# Design review: a minibinder against UPF0149 protein plu3602

The starting design is a helical minibinder of 85 residues that lays its first two helices against the UPF0149 protein plu3602 from Photorhabdus laumondii subsp. laumondii. Every structure and binding outcome here is computed, not measured.

Target sequence: MSIQNSLPDYQSFDETLHQQSVALTAAEMHGLISGLLCGGNRDSSWQVLVHDLANDGLAFSHPLAQKLRELREITFESLDDSNFAFGLLLPDEEDNVFERADALAGWVNHFLLGLGVAQPKFADRKEISEIIGDLRNIGLLGYEEGDDQEELSQALEEVLEYVQVAAQLCYIAFTEPKTVLIAKNDKPTLH

Starting design: PSEYEFPLRLRIHLMRAAFKLIKEYKDDESEKAKKRKEGLSEQLLKIFEKHAPNYDLFVKVFREDGENDEEELAALLAFLEELQQ

Backbone model:
């Protein structure tokens, strides 16, 4: 969980997105960005996708655009770190375990979306195929509000641990032995 | 408690993927590859030690799970034993 000290506060960031009429939650946004990075996205094309999905094709305000770039940079650094530093931006473990479960599913579904956009031939990496299948199942995770909340909370935290490692393995599988995102760039930043 | 038990199969999937990725760095002597192999190995061992202390159950579930690669299983177990020394 070492990235947690660098991630923005969930409620504050989610509220900022909502107040600016962005169609994604904070969890969904972080999932999408993480998936794009794990799929190998390194140029500015992520912005076009995010604008289309979340803001009716319109660019974000300058402050929000800067926050999203910073989130992307922090996320990239955690994924590239050899110590499994990556963590998800989710609601705190609060008394509403169902909100946290929904956010995790939303995160995973948008992670898979970003991964598929950046790495359309991800099926070619047989070494990670079981992980991809598991993530799809987690994104479809169902629960009933009558379920035992303590048991659901324990299961949710174990699934969260799985997803953190799974995302890191996806990053390694699709992007290494690549060095660093900014080490060499033959194209201008905007392209 | 049994209602939301995290399946050993999911942990085996992580371990199998990590081990396969470690092998991809086998001939790469760069510092980045060395650090990545170390990180993957530490994570692999962490998963194994936390949730698979019962050797017979681990082997049974590994064999029932899709791939049926006895050579991979033997190599993984040997690697884990080496990491535990």
């Amino acid at each position: 969980m070492s990235i947690q000290n660098s991630l923005p506060d969930y409620q504050s960031f989610d509220e900022t997105l909502h107040q600016q009429s962005v169609a994604l939650t904070a969890a969904e946004m972080h999932g999408l960005i993480s998936g794009l990075l794990c799929g190998g996205n390194r140029d500015s094309s992520w912005q076009v996708l995010v604008h289309d999905l979340a803001n009716d094709g319109l660019a974000f305000s300058h402050p929000l655009a800067q926050k999203l770039r910073e989130l992307r940079e922090i996320t990239f650094e955690s994924l590239d770190d050899s110590n499994f530093a990556f963590g998800l931006l989710l609601p705190d473990e609060e008394d509403n375990v169902f909100e946290r479960a929904d956010a995790l599913a939303g995160w995973v579904n948008h992670f898979l979306l970003g991964l598929g956009v950046a790495q359309p031939k991800f099926a070619d990496r047989k070494e990670i195929s079981e992980i991809i299948g598991d993530l799809r199942n987690i994104g479809l995770l169902g629960y009933e509000e009558g379920d035992d909340q303590e048991e659901l909370s324990q299961a949710l935290e174990e699934v969260l641990e799985y997803v953190q490692v799974a995302a890191q393995l996806c990053y390694i599988a699709f992007t290494e032995p690549k060095t660093v995102l900014i080490a060499k760039n033959d194209k201008p930043t905007l392209h | 408690p049994s209602e939301y038990e995290f399946p050993l199969r999911l942990r085996i999937h992580l371990m199998r993927a990590a081990f396969k990725l470690i092998k991809e760095y086998k001939d790469d002597e760069s510092e980045k590859a060395k650090k990545r192999k170390e990180g993957l190995s530490e994570q692999l061992l962490k998963i194994f030690e936390k949730h698979a202390p019962n050797y017979d159950l681990f082997v049974k579930v590994f064999r029932e799970d899709g791939e049926n690669d006895e050579e991979e299983l033997a190599a993984l177990l040997a690697f884990l034993e080496e990491l535990q020394q």

On binder helix 1, Leu14 and Leu21 rest on a hydrophobic target surface that includes Ile131, Tyr162, Val165, Leu169 and Ile172. Polar contacts flank it: binder Arg11 pairs with target Glu158, and binder His13 hydrogen bonds to target Asp134. Helix 2 sets Leu40 and Gln43 against target Phe84, and Lys32 and Arg36 near target Asp80 and Glu176. Each trial applies its swaps to the best design so far, called the parent sequence.

## Trial 1: L40F+Q43F

In a word, the prediction for L40F+Q43F is worse. On helix 2, Phe40 keeps leucine's contacts with target Phe84 and Ile172 and adds Leu169. Binder Phe43 still touches target Val165 but leaves Phe84. Two rings a helical turn apart may crowd this patch. The starting design remains the parent sequence.

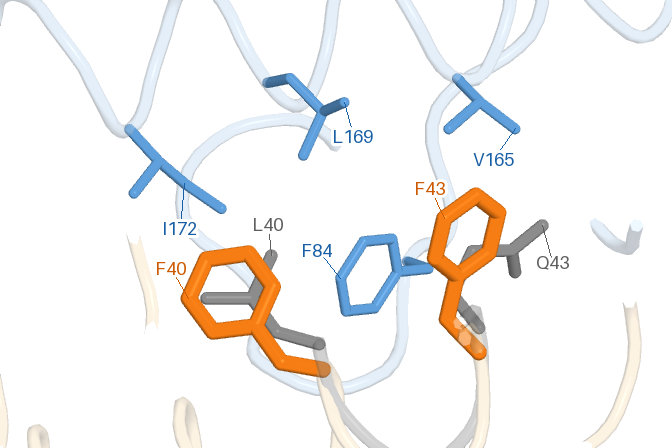
L40F+Q43F, with old side chains gray, new ones orange, and target Phe84, Val165, Leu169 and Ile172 blue. Here and below, any dashes link polar atoms that lie close in one sampled model; the discussion ignores those that don't recur across predictions.

## Trial 2: Y4V+R16F+G39L

Y4V+R16F+G39L yields a looser predicted binder and is dropped. On helix 1, Val4 loses tyrosine's contacts with target Asp147, Leu152 and Ala155, and Phe16 loses arginine's salt bridge to target Glu130. On helix 2, Leu39 presses against target Asn83 and Phe84, in a loop glycine only grazed. The binder shifts position, and either the lost contacts or the added bulk could be responsible.

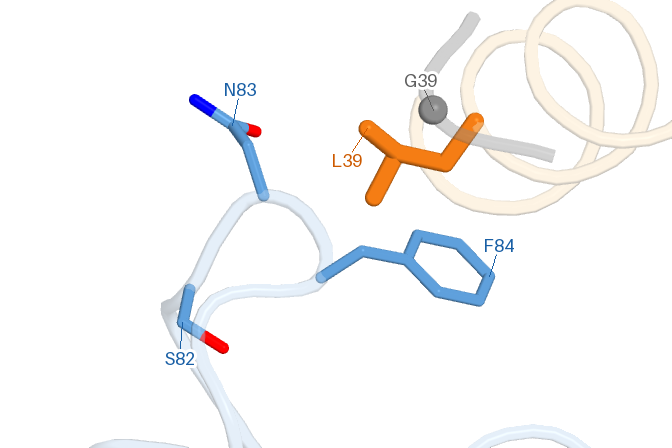
G39L beside target Ser82, Asn83 and Phe84.

## Trial 3: G39A+L40M

Against the target, the G39A+L40M form is predicted to perform slightly better than the parent sequence. Binder Ala39 places a methyl group on target Phe84, while Met40 keeps leucine's partners and also reaches target Leu169. Alanine generally suits a helix better than glycine, and flexible methionine may fill this patch without crowding it. Both swaps are carried forward, their separate contributions unknown.

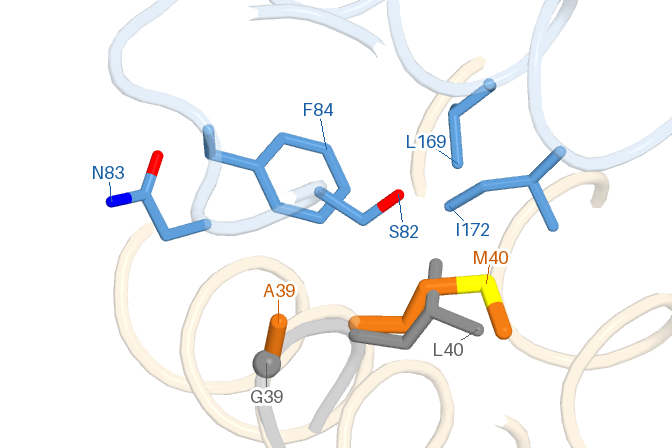
G39A+L40M with target Phe84, Leu169 and Ile172.

## Trial 4: M40R+Q43Y

Summed up briefly, the computed result for M40R+Q43Y is far worse. Binder Arg40 forms a salt bridge with target Glu176 but abandons Phe84 and Leu169. Binder Tyr43 keeps glutamine's packing and adds a hydrogen bond to target Gln168. Placing a charge in a hydrophobic site is the likeliest cost, though neither swap is tested alone. Both are dropped.

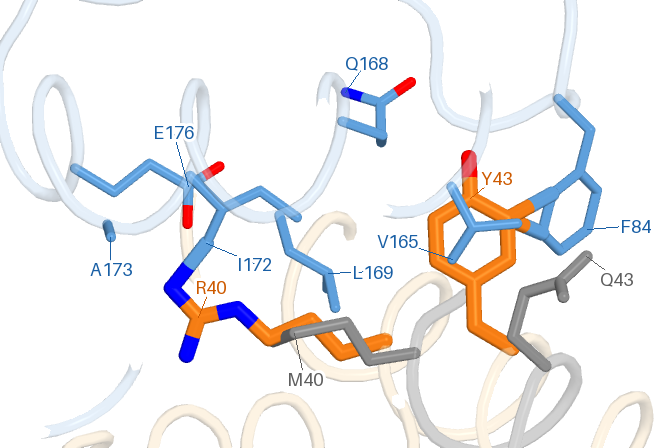
M40R+Q43Y with target Phe84, Gln168, Leu169 and Glu176.

## Trial 5: Y25M+R36W

Applied to this binder, Y25M+R36W yields predicted binding equivalent to that of the parent sequence. Binder Trp36 retains arginine's packing partners, target Ile172 and Pro177, and spreads to Ser82 and Tyr171. On helix 1, Met25 keeps tyrosine's contact with target Pro177 but loses Ile172. A gain and a loss may cancel, and neither swap is retained.

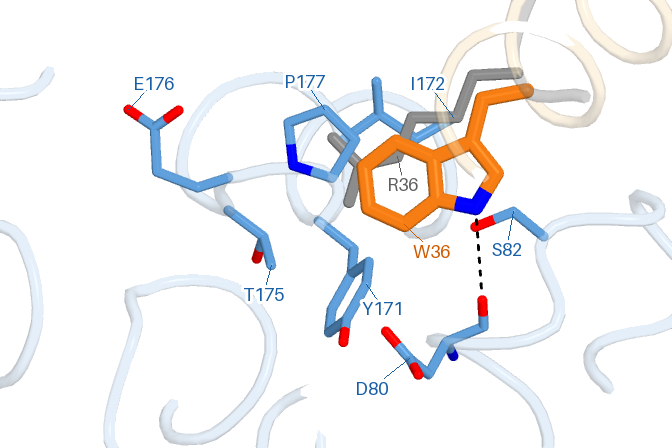
R36W among target Ser82, Tyr171, Ile172 and Pro177.

## Trial 6: K20R+K32F+R36F

The K20R+K32F+R36F form is modelled on a par with the parent sequence, which stays. On helix 1, Arg20 lies against target Glu127 as lysine did. Binder Phe32 and Phe36 give up a salt bridge to target Asp80 and hydrogen bonding to Thr175, respectively, and both lean on target Ile172. Nonpolar packing seems to offset the polar losses.

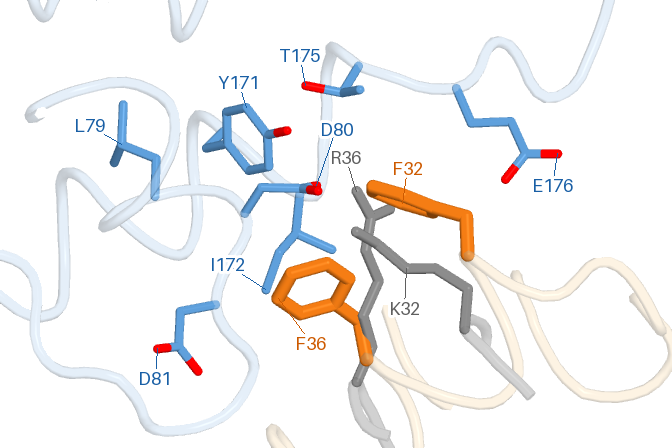
K32F+R36F with target Asp80, Tyr171, Ile172 and Thr175.

## Trial 7: K20R+R36W+D65T

The short verdict on K20R+R36W+D65T is slightly better predicted binding. Binder Trp36 trades arginine's hydrogen bonding with target Thr175 for a bond to Ser82, and covers target Ile172, Thr175 and Pro177. Binder Arg20 stays on target Glu127. On helix 3, Thr65 removes a negative charge near target Glu130. Broader packing and reduced repulsion may both help, and all three swaps are carried forward.

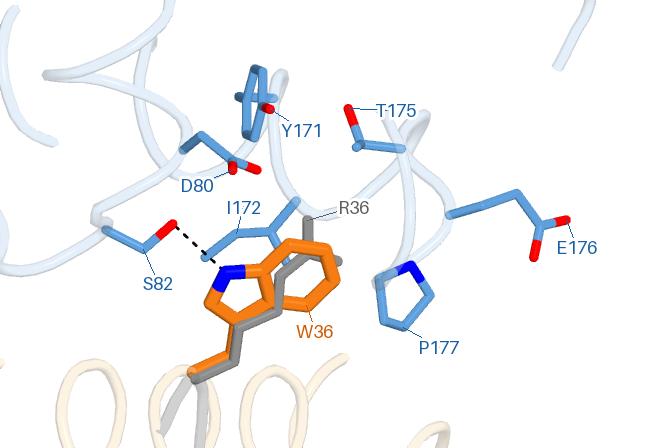
R36W with target Ser82, Ile172, Thr175 and Pro177.

## Trial 8: Q43I

Q43I yields a binder expected to match the parent sequence. Binder Gln43 now touches only target Phe84, and isoleucine adds Val165. Elsewhere, binder Trp36 loses its hydrogen bond to target Ser82. The extra hydrophobic contact brings no net benefit, so glutamine stays.

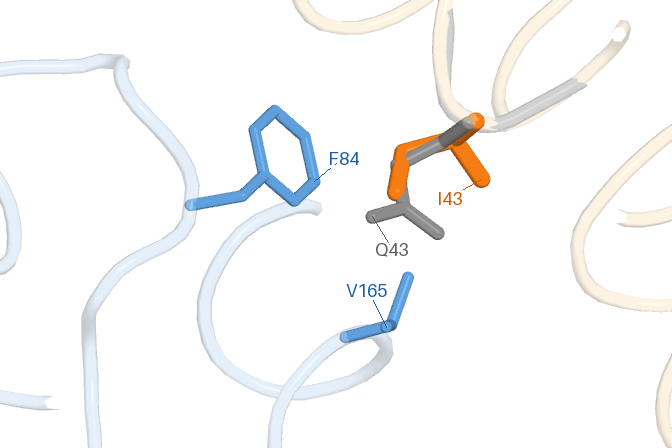
Q43I against target Phe84 and Val165.

## Trial 9: F6Y+R20K

Against the target, the F6Y+R20K form is predicted to perform worse than the parent sequence. On helix 1, Phe6 sits against target Glu158 and Val159, whereas Tyr6 merely brushes target Asn137. Binder Lys20 gains a salt bridge to target Glu127. The added hydroxyl may be hard to accommodate, but losing arginine could also matter. Both swaps are dropped.

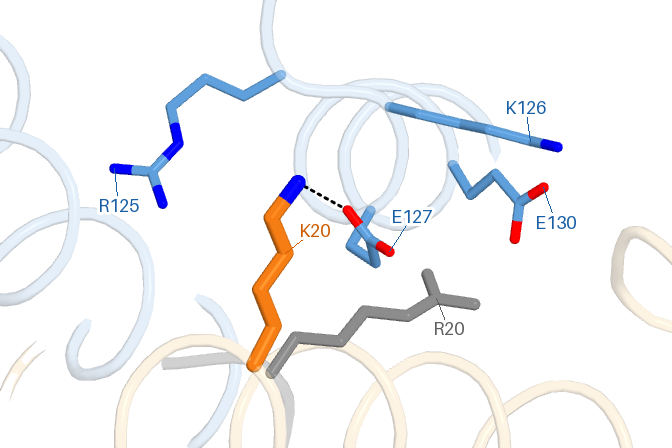
R20K near target Arg125, Glu127 and Glu130.

## Trial 10: W36H

In a word, the prediction for W36H is neutral. Binder His36 preserves the hydrogen bond to target Ser82 and the packing against Ile172, but no longer covers Thr175 or Pro177. A smaller ring appears sufficient here, though tryptophan stays.

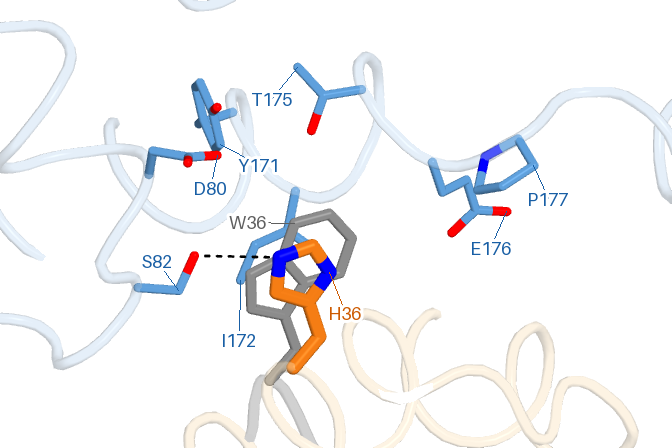
W36H with target Ser82, Ile172, Thr175 and Pro177.

## Trial 11: K32N

K32N yields computed binding equivalent to that of the parent sequence. Binder Asn32 gives up lysine's salt bridge to target Asp80 and hydrogen bonds instead to target Thr179 and the Pro177 backbone. This looks like an even exchange of polar partners, and lysine is kept.

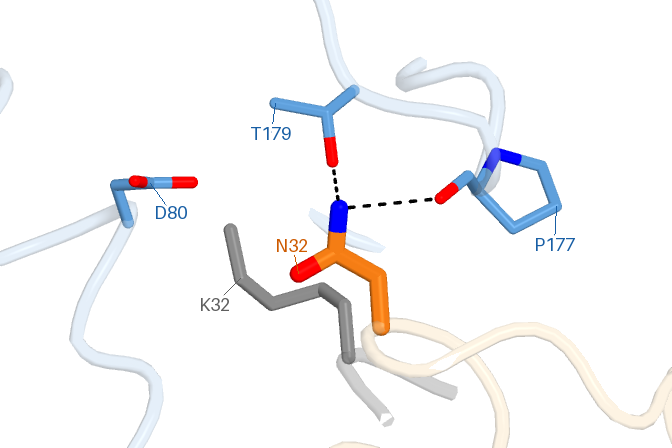
K32N near target Asp80, Pro177 and Thr179.

## Trial 12: P7F

The P7F form is predicted to perform better against the target than the parent sequence. Early in helix 1, Pro7 scarcely reaches target Glu158, while Phe7 lies across target Ala155, Glu158 and Val159. The ring probably helps by covering a stretch of target helix that proline left open. This single swap earns the credit and is carried forward.

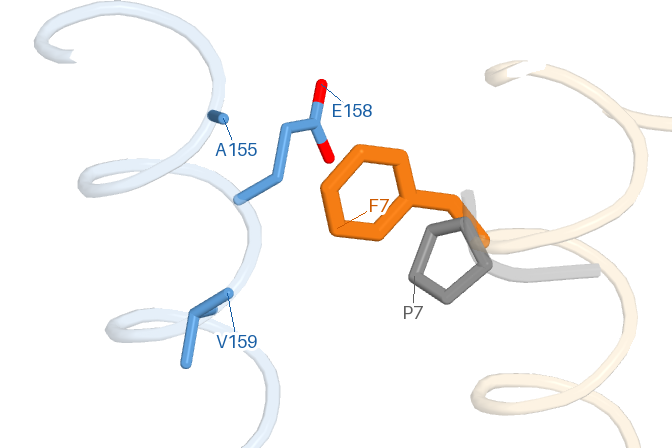
P7F against target Ala155, Glu158 and Val159.

## Trial 13: Q43I

On the new parent sequence, the one-word prediction for Q43I is neutral. Isoleucine again adds target Val165 to the Phe84 contact, while binder Leu14 loses touch with target Leu169. The repeat suggests that extra hydrophobicity here is worth little, and the swap is set aside.

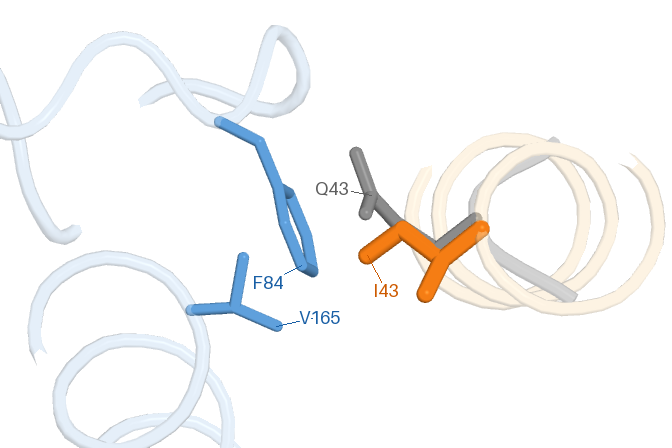
Q43I beside target Phe84 and Val165.

## Trial 14: L10R+R11H

L10R+R11H yields a binder modelled as equivalent to the parent sequence. On helix 1, Arg10 keeps leucine's packing against target Asp134 and Tyr162 and adds a salt bridge to Asp134. Binder His11 loses arginine's bridge to target Glu158. One charge pair may simply replace the other. Neither swap is kept.

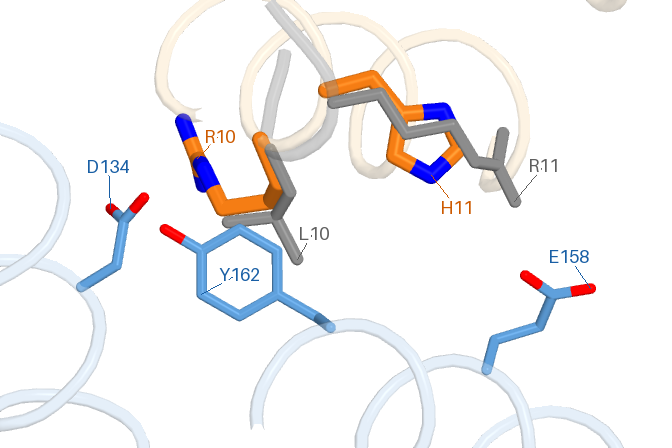
L10R+R11H with target Asp134, Glu158 and Tyr162.

## Trial 15: Y25R+K46R+K60E

The Y25R+K46R+K60E form is expected to perform worse than the parent sequence and is dropped. Binder Arg25 still hydrogen bonds to the target backbone, but loses tyrosine's packing against target Pro177 and brings a positive charge near target Arg125. On helix 2, Arg46 preserves the salt bridge to target Glu161. Position 60 on helix 3 has no lasting target contact either way. Y25R is the likeliest cause, though it is not isolated.

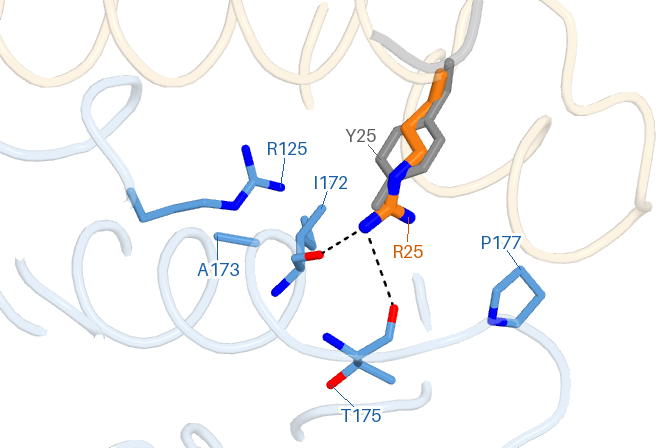
Y25R near target Arg125, Ile172, Thr175 and Pro177.

## Trial 16: W36Y

Put in a word, the computed effect of W36Y is neutral. Binder Tyr36 rests on target Ser82 and Ile172, without tryptophan's hydrogen bond or its reach to target Pro177. As with histidine, the site seems to accept a different ring. Tryptophan remains.

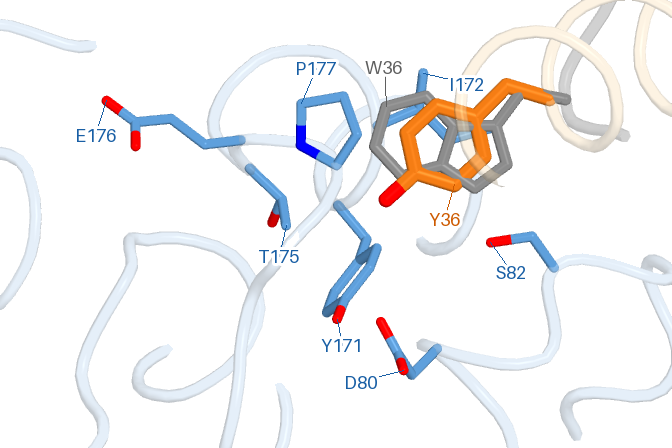
W36Y with target Ser82, Ile172 and Pro177.

## Trial 17: F7W+W36H

Applied to this binder, F7W+W36H yields looser predicted binding, so neither swap is kept. Binder Trp7 touches the same target residues as phenylalanine. Binder His36 holds its bond to target Ser82 but leaves Thr175 and Pro177. Since W36H alone is neutral on an earlier parent sequence, suspicion falls on the larger ring at position 7 or on the combination. The contacts give no clear explanation.

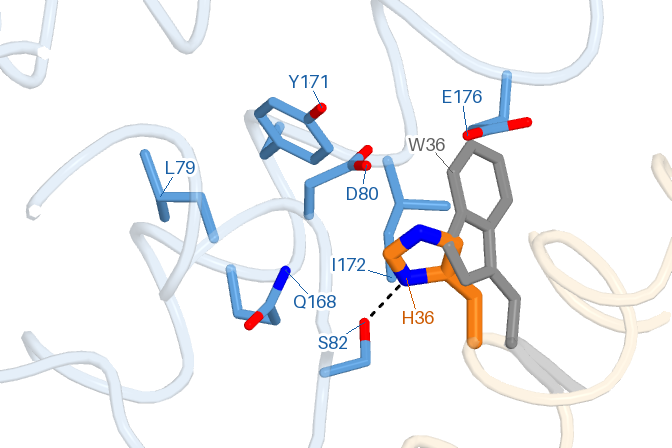
W36H among target Asp80, Ser82, Tyr171 and Ile172.

## Trial 18: Q43F

Against the target, the Q43F form is predicted to perform on a par with the parent sequence. Binder Phe43 keeps target Phe84 and adds Val165, while binder Lys46 loses its salt bridge to target Glu161. These changes may balance, and glutamine stays.

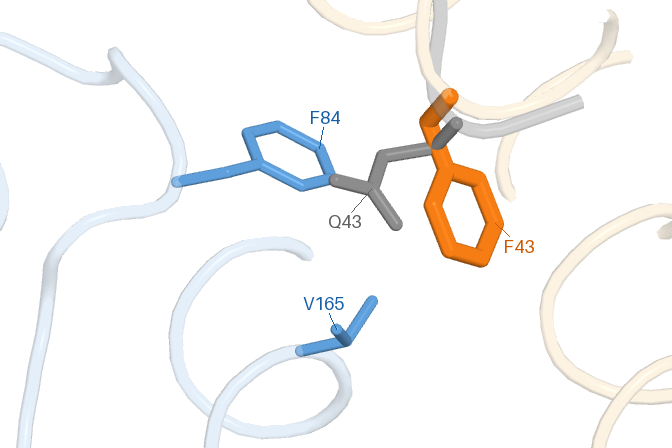
Q43F against target Phe84 and Val165.

## The resulting design: P7F+K20R+R36W+G39A+L40M+D65T

The best design overall comes from trial 12 and includes the swaps from trials 3 and 7. It is predicted to bind far better than the starting design, and its interface is modelled with confidence.

Final design: PSEYEFFLRLRIHLMRAAFRLIKEYKDDESEKAKKWKEAMSEQLLKIFEKHAPNYDLFVKVFRETGENDEEELAALLAFLEELQQ

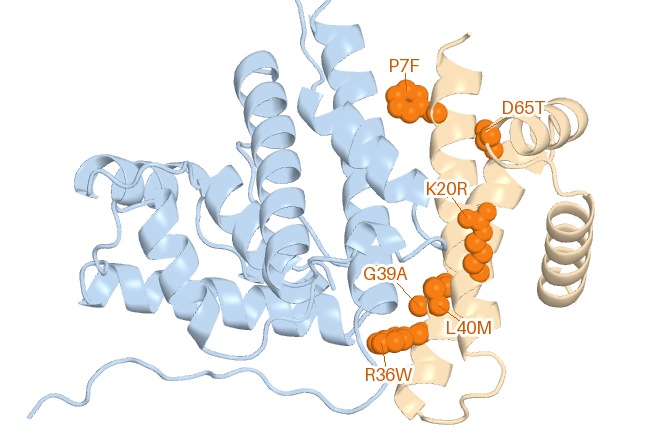
The whole final complex, with the target pale blue, the binder pale orange and the side chains that differ from the start as orange spheres.

## What this target wants from a binder

The predictions favor a hydrophobic center with polar edges. On helix 1, the clearest preference is Phe7, against target Ala155, Glu158 and Val159. Binder Leu14, Ala17 and Leu21 cover the central surface, and His13 bonds to target Asp134, although no trial varies these four.

On helix 2, the predictions favor small Ala39 together with flexible, nonpolar Met40 over target Phe84, Leu169 and Ile172. A ring at binder position 36 fits between target Ser82 and Ile172, with histidine or tyrosine alone matching tryptophan. Binder positions 32 and 43 are tolerant, and added contacts there bring no predicted gain. At the edges, the favored design sets basic side chains against target Asp80, Glu130, Glu158 and Glu161, and has a neutral residue at binder position 65.

The warnings are inferences from combined swaps. The strongest is against a charge at binder position 40. The predictions also discourage arginine at binder position 25, paired phenylalanines at 40 and 43, tyrosine at 6, tryptophan at 7, and bulk at 39 combined with the loss of Tyr4 and Arg16.